Side-chain changes in an antibody against an isochorismatase-like protein

The target is an isochorismatase-like domain-containing protein from Eubacteriales, or possibly one domain of it.

Target sequence: MSTQKSALVVVDYQKDFVDGALGFPGAELLDDKIAARIDREQGEVIFTFDTHGGDYMTRAEGKLLPVPHCMKGSSGWAFYGKTAEKKPDKFFEKPTFGSLELANYLREQKFDRVELCGLVSHICVISNAALAKAALPEAEIVVDARLTDGYDKKLHEAALDILENLHITVTNREKTTNA

Starting antibody Fv, with heavy and light chains each numbered sequentially: VH: EVQLVESGGGLIQPGGSLRLSCVVSGFTISMSLISWIRQAPGKGLEWVSVITINGYKKYADSVKGRFTISRDSSQNTLYLQMNSLRAEDTAVYYCARDWGGLDAWGQGTLVTVSS VL: DIQMTQSPSPLSASVGDRVTITCQASQDIIYELNWYQQKPGKAPKLLIHDAKNLEAGVPSRFSGSGSGTDFTFTISSLQPEDIATYYCQQWNTIPATFGGGTKVEIK

In silico complex, binder last:
């Protein structure tokens, strides 16, 4: 076995993105799959949390999306379901889609492989996958299509296409289009 | 000015169906959480249903399987399809915007389920 | 479902009295509780969100406090226009249940 240093990044699998303020049908179906994937990870498990405070509505994001969500300490900020019961080795709170702190950590740790899962495929997952690729240009960056989803299915498929074009490995993808 | 206007209430026999509408103005339904709340005559408030901005639908147990919440963003309108109506569904039905609390309410539409 | 128990119900007080309404949740709801006022024949009006935050335009004689399972709504000096039924509502867990209401009357 090679001595490969690996991380699994679980992006924003928080109640507000599953069945809360910004929840969408099907997001809850990832819980068992992500929880099982965490149980199989032999490297580091890292969580990211979208995190806002009482000033959300005055911030740039709040002006464009005037829906308070993932407020620190609220029920919607917590991770969802069985995945919430798992213990990460590290976690990062972020006020926007991508996390510079995560990217810096990945670069400093010099991981050989980083896999990302969670929500939303076409927003926070693709953002952090791109940051991981920038932080570790020689590492294998992976997204398992069965461990991510989005509320806009056209954007979901476009995000998977863009990930592949960024030389990010997309596994378990089923592409049955009429194109 | 934020306004919500319910319509579609009326008298119906048990087992019947009604569709309630809530037309909103002063804000975009596609960027808002909106709930149905009901109040039986002389009784308290009961939460009925909500649809999230990305289409997740939730129902009170008392209406689950009989009521369906939906919306039409092009018409800025929320709907409540009520099937298999029972006498205990008799109430004034409100739609209300949730912006960290139900901060804007319609005036309600009365549904009476009676033989 | 989370049960919300309001007390007292009903309540009679004199103009100028301090009025206190309590709301108890059957489980921990953090701070995720709202207070509404409903006058006869009218839709409810949100007064306080998230236990203690006064809505814009709501008079300062209204206040809220509490966290966890025990919450308090106070009118520091009751006015004639405050005759109404007051409801608490938790929004921690769907269904977002209301308390049974407290009708406030002038004696």
């Amino acid at each position: 076995m090679s001595t490969q240093k690996s991380a699994l990044v679980v992006v924003d699998y928080q109640k507000d993105f599953v069945d809360g303020a910004l929840g969408f049908p099907g997001a809850e179906l990832l819980d068992d799959k992500i929880a099982a994937r965490i149980d199989r990870e032999q490297g580091e498990v890292i969580f990211t949390f979208d995190t806002h405070g009482g000033d959300y509505m005055t911030r740039a994001e709040g002006k464009l999306l005037p829906v308070p969500h993932c407020m620190k300490g609220s029920s919607g900020w917590a991770f969802y379901g069985k995945t919430a019961e798992k213990k990460p080795d590290k976690f990062f709170e972020k006020p926007t889609f991508g996390s510079l702190e995560l990217a810096n950590y990945l670069r400093e740790q010099k991981f050989d492989r980083v896999e990302l899962c969670g929500l939303v495929s076409h927003i926070c997952v693709i953002s952090n996958a791109a940051l991981a690729k920038a932080a570790l240009p020689e590492a294998e960056i992976v997204v398992d299509a069965r461990l991510t989803d989005g509320y806009d299915k056209k954007l979901h498929e476009a995000a998977l296409d863009i990930l592949e074009n960024l030389h990010i490995t997309v596994t378990n993808r089923e592409k049955t289009t009429n194109a | 000015e934020v306004q919500l206007v319910e319509s579609g209430g009326g008298l119906i026999q048990p087992g019947g169906s009604l569709r309630l509408s809530c037309v909103v103005s002063g804000f975009t339904i596609s960027m808002s959480l909106i709930s149905w709340i009901r109040q039986a005559p002389g009784k308290g408030l009961e939460w009925v249903s909500v649809i999230t901005i990305n289409g997740y639908k939730k129902y009170a147990d008392s209406v689950k399987g009989r009521f369906t919440i939906s919306r039409d963003s092009s018409q800025n309108t929320l709907y409540l399809q009520m099937n298999s109506l029972r006498a205990e569904d008799t109430a004034v039905y409100y739609c209300a915007r949730d912006w960290g609390g139900l901060d804007a309410w319609g005036q309600g539409t009365l549904v009476t389920v009676s033989s | 479902d989370i049960q919300m128990t309001q007390s007292p119900s009903p309540l009679s007080a004199s103009v100028g009295d301090r009025v206190t309404i309590t709301c108890q949740a059957s489980q921990d709801i953090i701070y995720e509780l709202n207070w509404y006022q409903q006058k006869p024949g009218k839709a409810p009006k949100l007064l306080i969100h998230d236990a203690k935050n006064l809505e814009a335009g709501v008079p300062s004689r209204f206040s809220g406090s509490g966290s966890g399972t025990d919450f308090t709504f106070t009118i520091s000096s009751l006015q004639p226009e405050d005759i109404a039924t007051y409801y608490c509502q938790q929004w921690n867990t769907i269904p977002a249940t209301f308390g049974g209401g407290t009708k406030v009357e002038i004696k």

Every structure and binding outcome described here comes from computer prediction, not from measurement.

The first trial changes three heavy CDR-H2 residues, with threonine in place of Asn54, glutamate in place of Gly55 and phenylalanine in place of Tyr56. Predicted binding is much weaker, and the starting design remains the baseline. There, heavy Asn54 hydrogen-bonds to the backbone of target Leu22 and lies against target Phe24 and Tyr151. Heavy Gly55 grazes the same loop, and heavy Tyr56 covers target Asp19, Gly23 and Phe24. The variant has no reliable placement, so the loss cannot be traced to any one change.

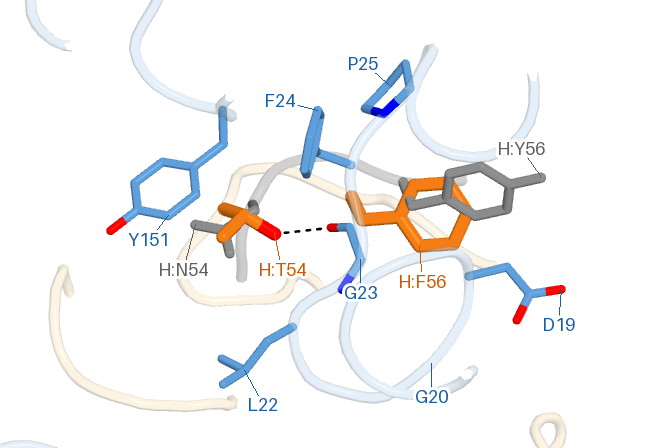
Heavy Tyr56 to phenylalanine and Asn54 to threonine near target Leu22, Gly23 and Phe24, with old side chains gray, new ones orange and target residues blue. These views use one predicted model apiece and draw its polar contacts as dashes; some don't hold up in repeat predictions, and the text doesn't count them.

The second trial puts tyrosine in place of heavy Thr52, leucine in place of light Ile30 and phenylalanine in place of light Tyr31. The set is expected to hurt binding badly and is dropped. Heavy Thr52 normally hydrogen-bonds to the backbone of target Gly23, while the two light residues lie by target Gly73. A large ring may not fit where threonine meets the backbone, but the variant yields no trustworthy complex in which to check.

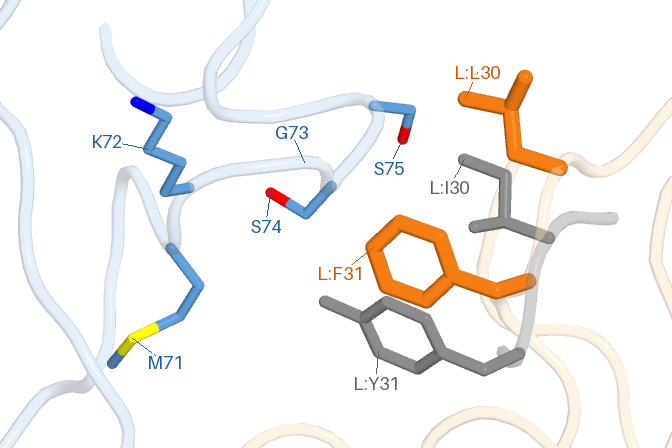
Light Tyr31 to phenylalanine and Ile30 to leucine, with target Met71 through Ser75.

The third trial has tyrosine in place of heavy Ser32, in CDR-H1. This is predicted to impair binding severely and is not kept. The serine makes no steady target contact, and the variant cannot be positioned with confidence. Lost contacts therefore do not explain the result, though the added bulk might disturb the antibody's own loop.

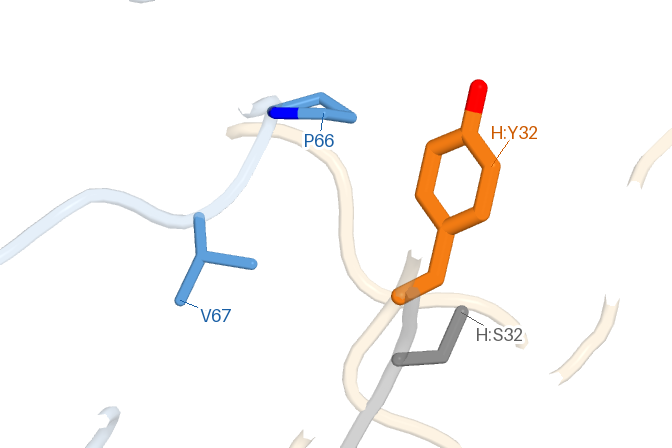
Heavy Ser32 to tyrosine, with target Pro66 and Val67.

The fourth trial places leucine at heavy position 56 in place of tyrosine. Predicted binding is much stronger, and this design becomes the baseline. Leucine retains tyrosine's contacts with target Asp19, Gly23 and Phe24 and also reaches Pro25. A compact, nonpolar side chain probably settles against this phenylalanine and proline more snugly than a long, flat ring does.

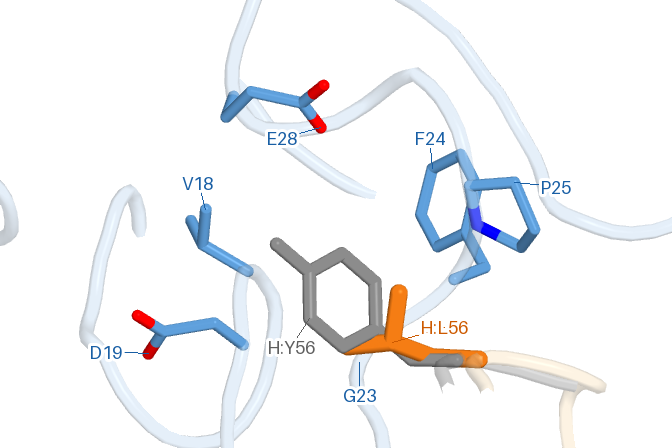
Heavy Tyr56 to leucine, with target Asp19, Gly23, Phe24 and Pro25.

The fifth trial again uses tyrosine in place of heavy Ser32, now alongside heavy Leu56. The change is expected to hurt greatly, and serine stays. Where serine has no lasting contact, the ring only brushes target Pro66. Seeing the same result in two backgrounds suggests that this position has little room for tyrosine.

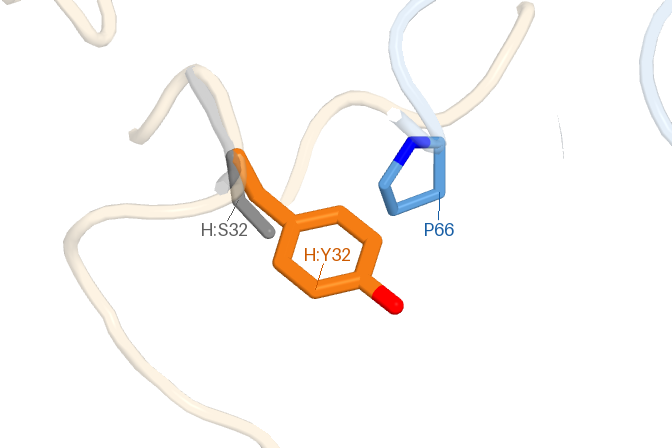
Heavy Ser32 to tyrosine, with target Pro66.

In the sixth trial, phenylalanine stands in place of heavy Met31, glutamate in place of heavy Ile53 and proline in place of light Asn92. Predicted binding is far weaker, so the baseline holds. Heavy Met31 rests on target Leu65 and Pro66, heavy Ile53 rests on target Leu22 and Val67, and light Asn92 skims target Ser75. A charge against that hydrophobic patch could be costly, as could a proline in CDR-L3, but no dependable complex emerges to separate the effects.

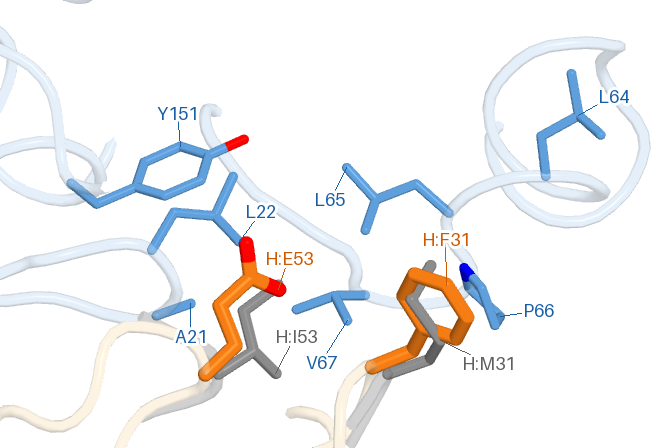
Heavy Ile53 to glutamate and Met31 to phenylalanine, overlaid on the baseline's pose near target Leu22, Leu65, Pro66 and Val67.

The seventh trial combines three heavy changes, alanine in place of Ser32, glycine in place of Leu33 and valine in place of Thr52. Together they are predicted to impair binding sharply and are discarded. In the baseline, heavy Leu33 and Thr52 both press on target Ala21. Glycine removes the first side chain, and valine lacks the hydroxyl that threonine can offer the backbone of target Gly23. Either might matter, although the variant's position on the target is unresolved.

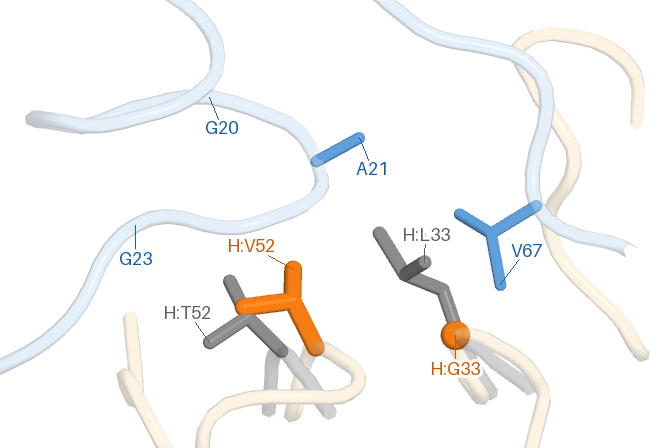
Heavy Thr52 to valine and Leu33 to glycine, overlaid on the baseline's pose near target Ala21 and Gly23.

The eighth trial also alters the heavy chain, with isoleucine in place of Met31, proline in place of Ile53 and glycine in place of Asn54. Predicted binding is stronger, and all three pass into the baseline. Heavy Ile31 keeps target Pro66 but lets go of Leu65, and heavy Pro53 keeps target Leu22 but lets go of Val67. Heavy Gly54 gives up the hydrogen bond to target Leu22 and only lightly meets the nearby surface. Elsewhere, heavy Trp99 gains contact with target Pro66, while light Tyr31 loses its contact with target Gly73 and its bond to the backbone of Ser74.

These mostly diminished contacts do not account for the gain. Proline followed by glycine often suits a tight turn, so the pair may help shape CDR-H2, but no change is tested alone.

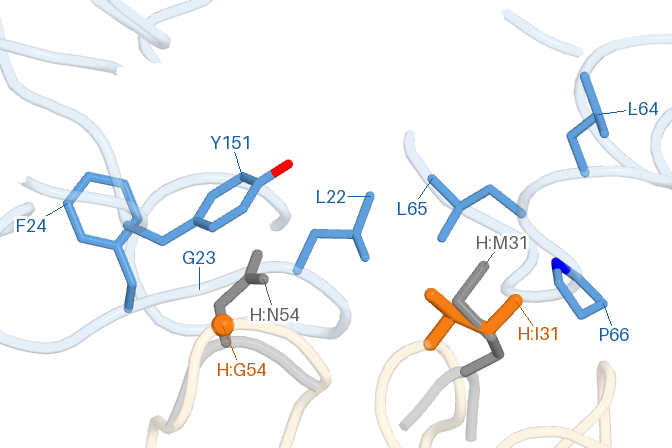
Heavy Asn54 to glycine and Met31 to isoleucine, with target Leu22, Phe24, Leu65, Pro66 and Tyr151.

The ninth trial, in the light chain, has valine in place of Leu33, histidine in place of Asn92 and leucine in place of Ile94. Predicted binding is essentially unchanged, and the baseline is retained. Light positions 33 and 94 make no steady target contact before or after, and histidine glances off target Ser75 just as asparagine does. These positions appear to contribute little directly.

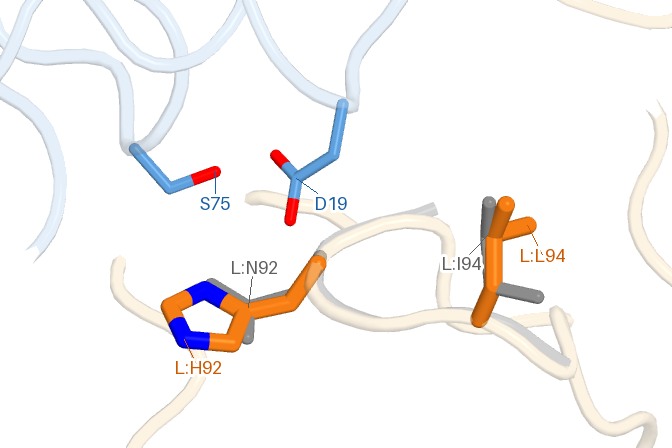
Light Asn92 to histidine and Ile94 to leucine, with target Asp19 and Ser75.

The tenth trial introduces leucine in place of light Tyr31, in CDR-L1. It is expected to hurt binding and is not adopted. Tyrosine lies against target Ser74, whereas leucine finds no steady partner. The exchange favored at heavy position 56 thus does not transfer here, perhaps because this more polar loop calls for tyrosine's reach and hydroxyl.

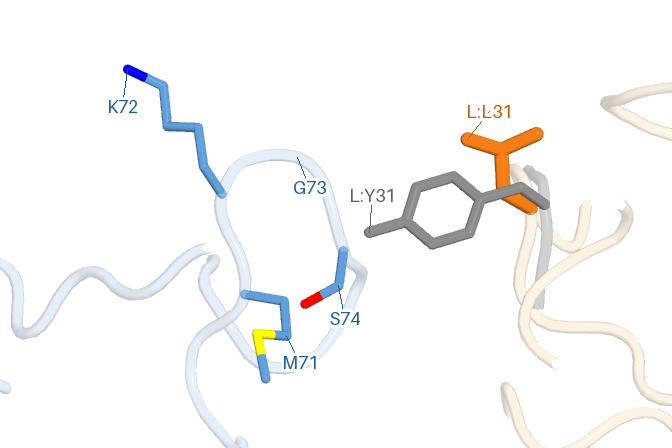
Light Tyr31 to leucine, with target Met71 through Ser74.

The eleventh trial brings isoleucine in place of heavy Leu56, leucine in place of light Ile30 and tryptophan in place of light Glu32. Predicted binding is much weaker, and none is kept. Heavy Ile56 meets the same target residues as leucine, but light Leu30 no longer rests on target Ser75. Light Trp32 spreads over target Gly53, Gly54, Met71, Lys72 and Ser74 and bonds to the backbone of Lys72, and light Trp91 and Asn92 gain contacts too.

The price is glutamate's hydrogen bonding to the backbone and side chain of target Ser75, along with the bond from heavy Trp99 to the backbone of target Pro66. Broader contact seemingly does not repay these polar interactions, though the three changes cannot be judged separately.

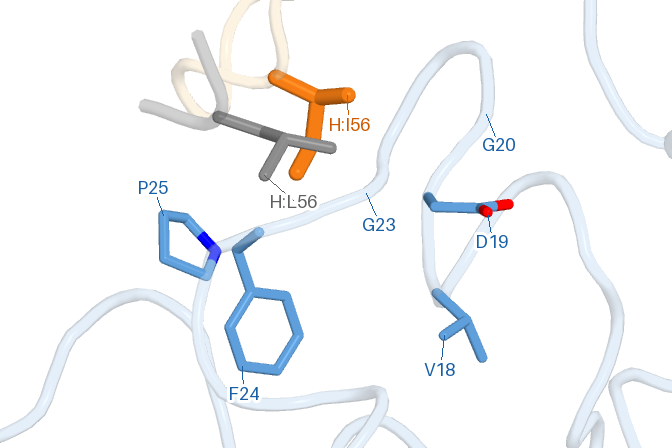
Heavy Leu56 to isoleucine, with target Asp19, Gly23, Phe24 and Pro25.

The twelfth trial has aspartate in place of heavy Thr52, leucine in place of heavy Gly100 and phenylalanine in place of light Ile94. A large loss of binding is predicted, leaving the baseline as it is. Heavy Gly100 only grazes target Pro68, and light Ile94 has no steady contact. Aspartate brings a charge to the spot where heavy Thr52 meets target Ala21 and Gly23, and it could not donate a side-chain hydrogen bond there. With no credible placement for the variant, this explanation is tentative.

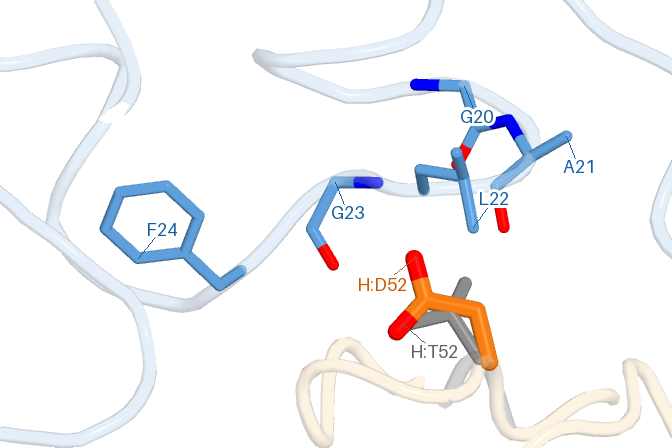
Heavy Thr52 to aspartate, overlaid on the baseline's pose near target Gly20 through Phe24.

The thirteenth trial puts asparagine in place of heavy Thr52. The change is predicted to impair binding, and threonine stays. Asparagine preserves the contact with target Ala21 and the backbone bond to Gly23, and it adds bonds to the backbones of Gly20 and Ala21. The contacts alone do not explain the decline. Threonine's short, branched shape may simply fit better, and burying an amide costs interactions with water that new bonds need not repay.

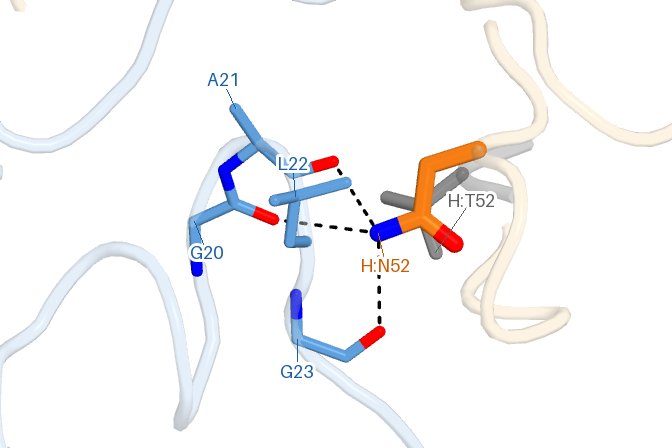
Heavy Thr52 to asparagine, with target Gly20 through Gly23.

The fourteenth trial uses leucine in place of heavy Thr52, tyrosine in place of heavy Pro53 and histidine in place of light Glu32. Predicted binding is far weaker, and the set is rejected. The original residues engage target Ala21 and Gly23, Leu22, and Ser74 and Ser75, respectively. Disturbing both chains' hydrogen-bonding sites at once may be too much, but the variant's placement is too uncertain to show new contacts.

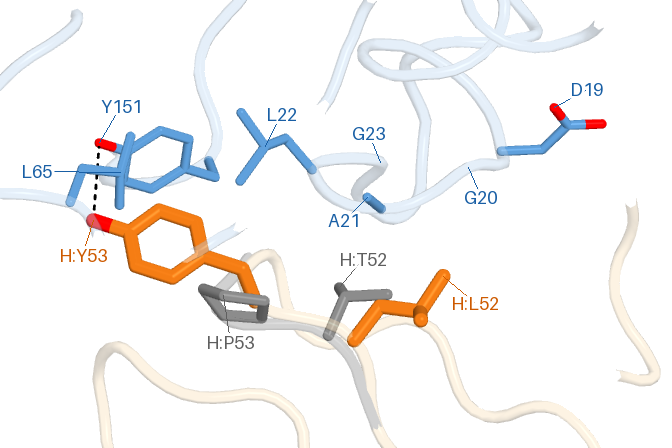
Heavy Pro53 to tyrosine and Thr52 to leucine, with target Ala21, Leu22, Gly23, Leu65 and Tyr151.

In the fifteenth trial, isoleucine returns in place of heavy Pro53, with histidine in place of light Tyr31 and asparagine in place of light Glu32. This is expected to hurt considerably and is not carried forward. Heavy Ile53 touches target Val67 instead of Leu22. Light His31 loses target Ser74, and light Asn32 gives up the bonds to target Ser75, barely reaching Met71. Although light Ile30 picks up target Gly73, the loosened CDR-L1 contact is a plausible cause.

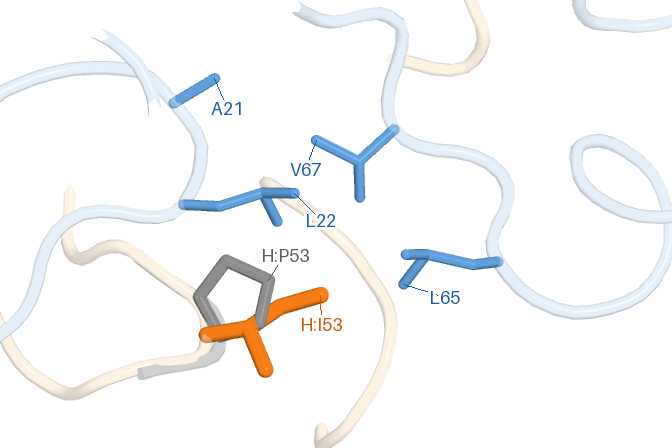
Heavy Pro53 to isoleucine, with target Ala21, Leu22, Leu65 and Val67.

The sixteenth trial has valine in place of heavy Trp99, asparagine in place of heavy Gly100 and threonine in place of light Asn53. The combination is predicted to improve binding and becomes the baseline. Heavy Val99 keeps target Met57 and trades Pro66, including the backbone bond, for Pro68. Heavy Asn100 also rests on target Pro68, which glycine only grazes. Light position 53 has no steady contact either way.

Meanwhile, light Tyr31 regains target Gly73 and its bond to the backbone of Ser74, and light Glu32 sits more closely on target Ser75. The remodelled CDR-H3 may let the light chain seat better, though credit belongs to the set.

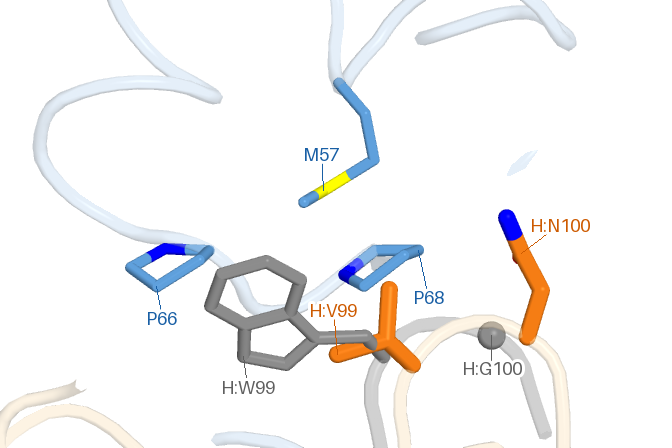
Heavy Trp99 to valine and Gly100 to asparagine, with target Met57, Pro66 and Pro68.

The seventeenth trial puts serine in place of heavy Thr52, alanine in place of heavy Pro53 and phenylalanine in place of light Ile30. Predicted binding is much weaker, so the baseline stands. Serine keeps the bond to target Gly23 but, lacking threonine's methyl group, no longer presses on Ala21. Alanine scarcely reaches target Leu22, and phenylalanine merely skims target Gly73 and Ser75. Looser packing at all three positions may explain the loss.

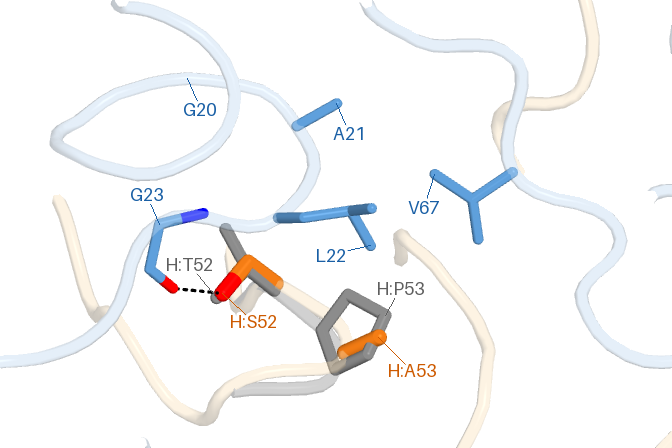
Heavy Thr52 to serine and Pro53 to alanine, with target Ala21, Leu22, Gly23 and Val67.

The best design overall comes from the sixteenth trial and carries heavy Ile31, Pro53, Gly54, Leu56, Val99 and Asn100 with light Thr53. Its interface is modelled with confidence, and its predicted binding is far stronger than that of the starting design.

Final sequence: VH: EVQLVESGGGLIQPGGSLRLSCVVSGFTISISLISWIRQAPGKGLEWVSVITPGGLKKYADSVKGRFTISRDSSQNTLYLQMNSLRAEDTAVYYCARDVNGLDAWGQGTLVTVSS VL: DIQMTQSPSPLSASVGDRVTITCQASQDIIYELNWYQQKPGKAPKLLIHDAKTLEAGVPSRFSGSGSGTDFTFTISSLQPEDIATYYCQQWNTIPATFGGGTKVEIK

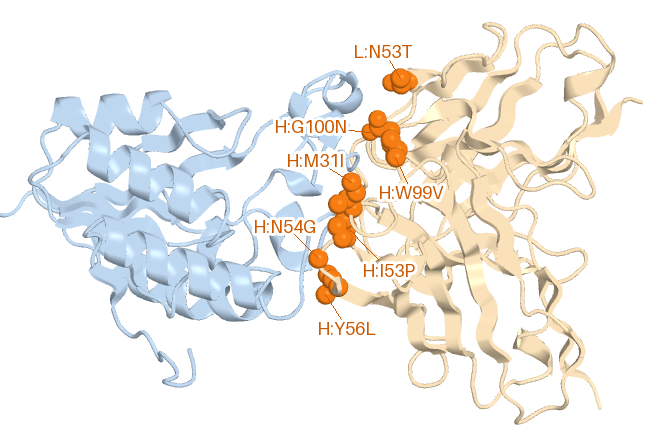
The whole final complex, with the target pale blue, the antibody pale orange and the side chains that differ from the start as orange spheres.

The predictions favor a close fit along target Asp19 to Pro25. Heavy position 56 does better with leucine than with tyrosine, the clearest gain from a single change. Heavy position 52 favors threonine, which both covers target Ala21 and bonds to the backbone of Gly23. Nearby, heavy Leu33 supplies further nonpolar contact and heavy Pro53, followed by glycine, meets target Leu22. Over target Met57, Pro66 and Pro68, the favored arrangement uses the modestly sized heavy Ile31, Val99 and Asn100, although the evidence comes from grouped changes.

At target Gly73 to Ser75, the predictions favor polar partners, with tyrosine at light position 31 and glutamate at light position 32, flanked by light Ile30. They argue against tyrosine at heavy position 32, asparagine at heavy position 52 and leucine at light position 31. Less directly, they disfavor charge or bulk at heavy positions 52 and 53, and trading the hydrogen bonds to target Ser75 for a larger contact surface.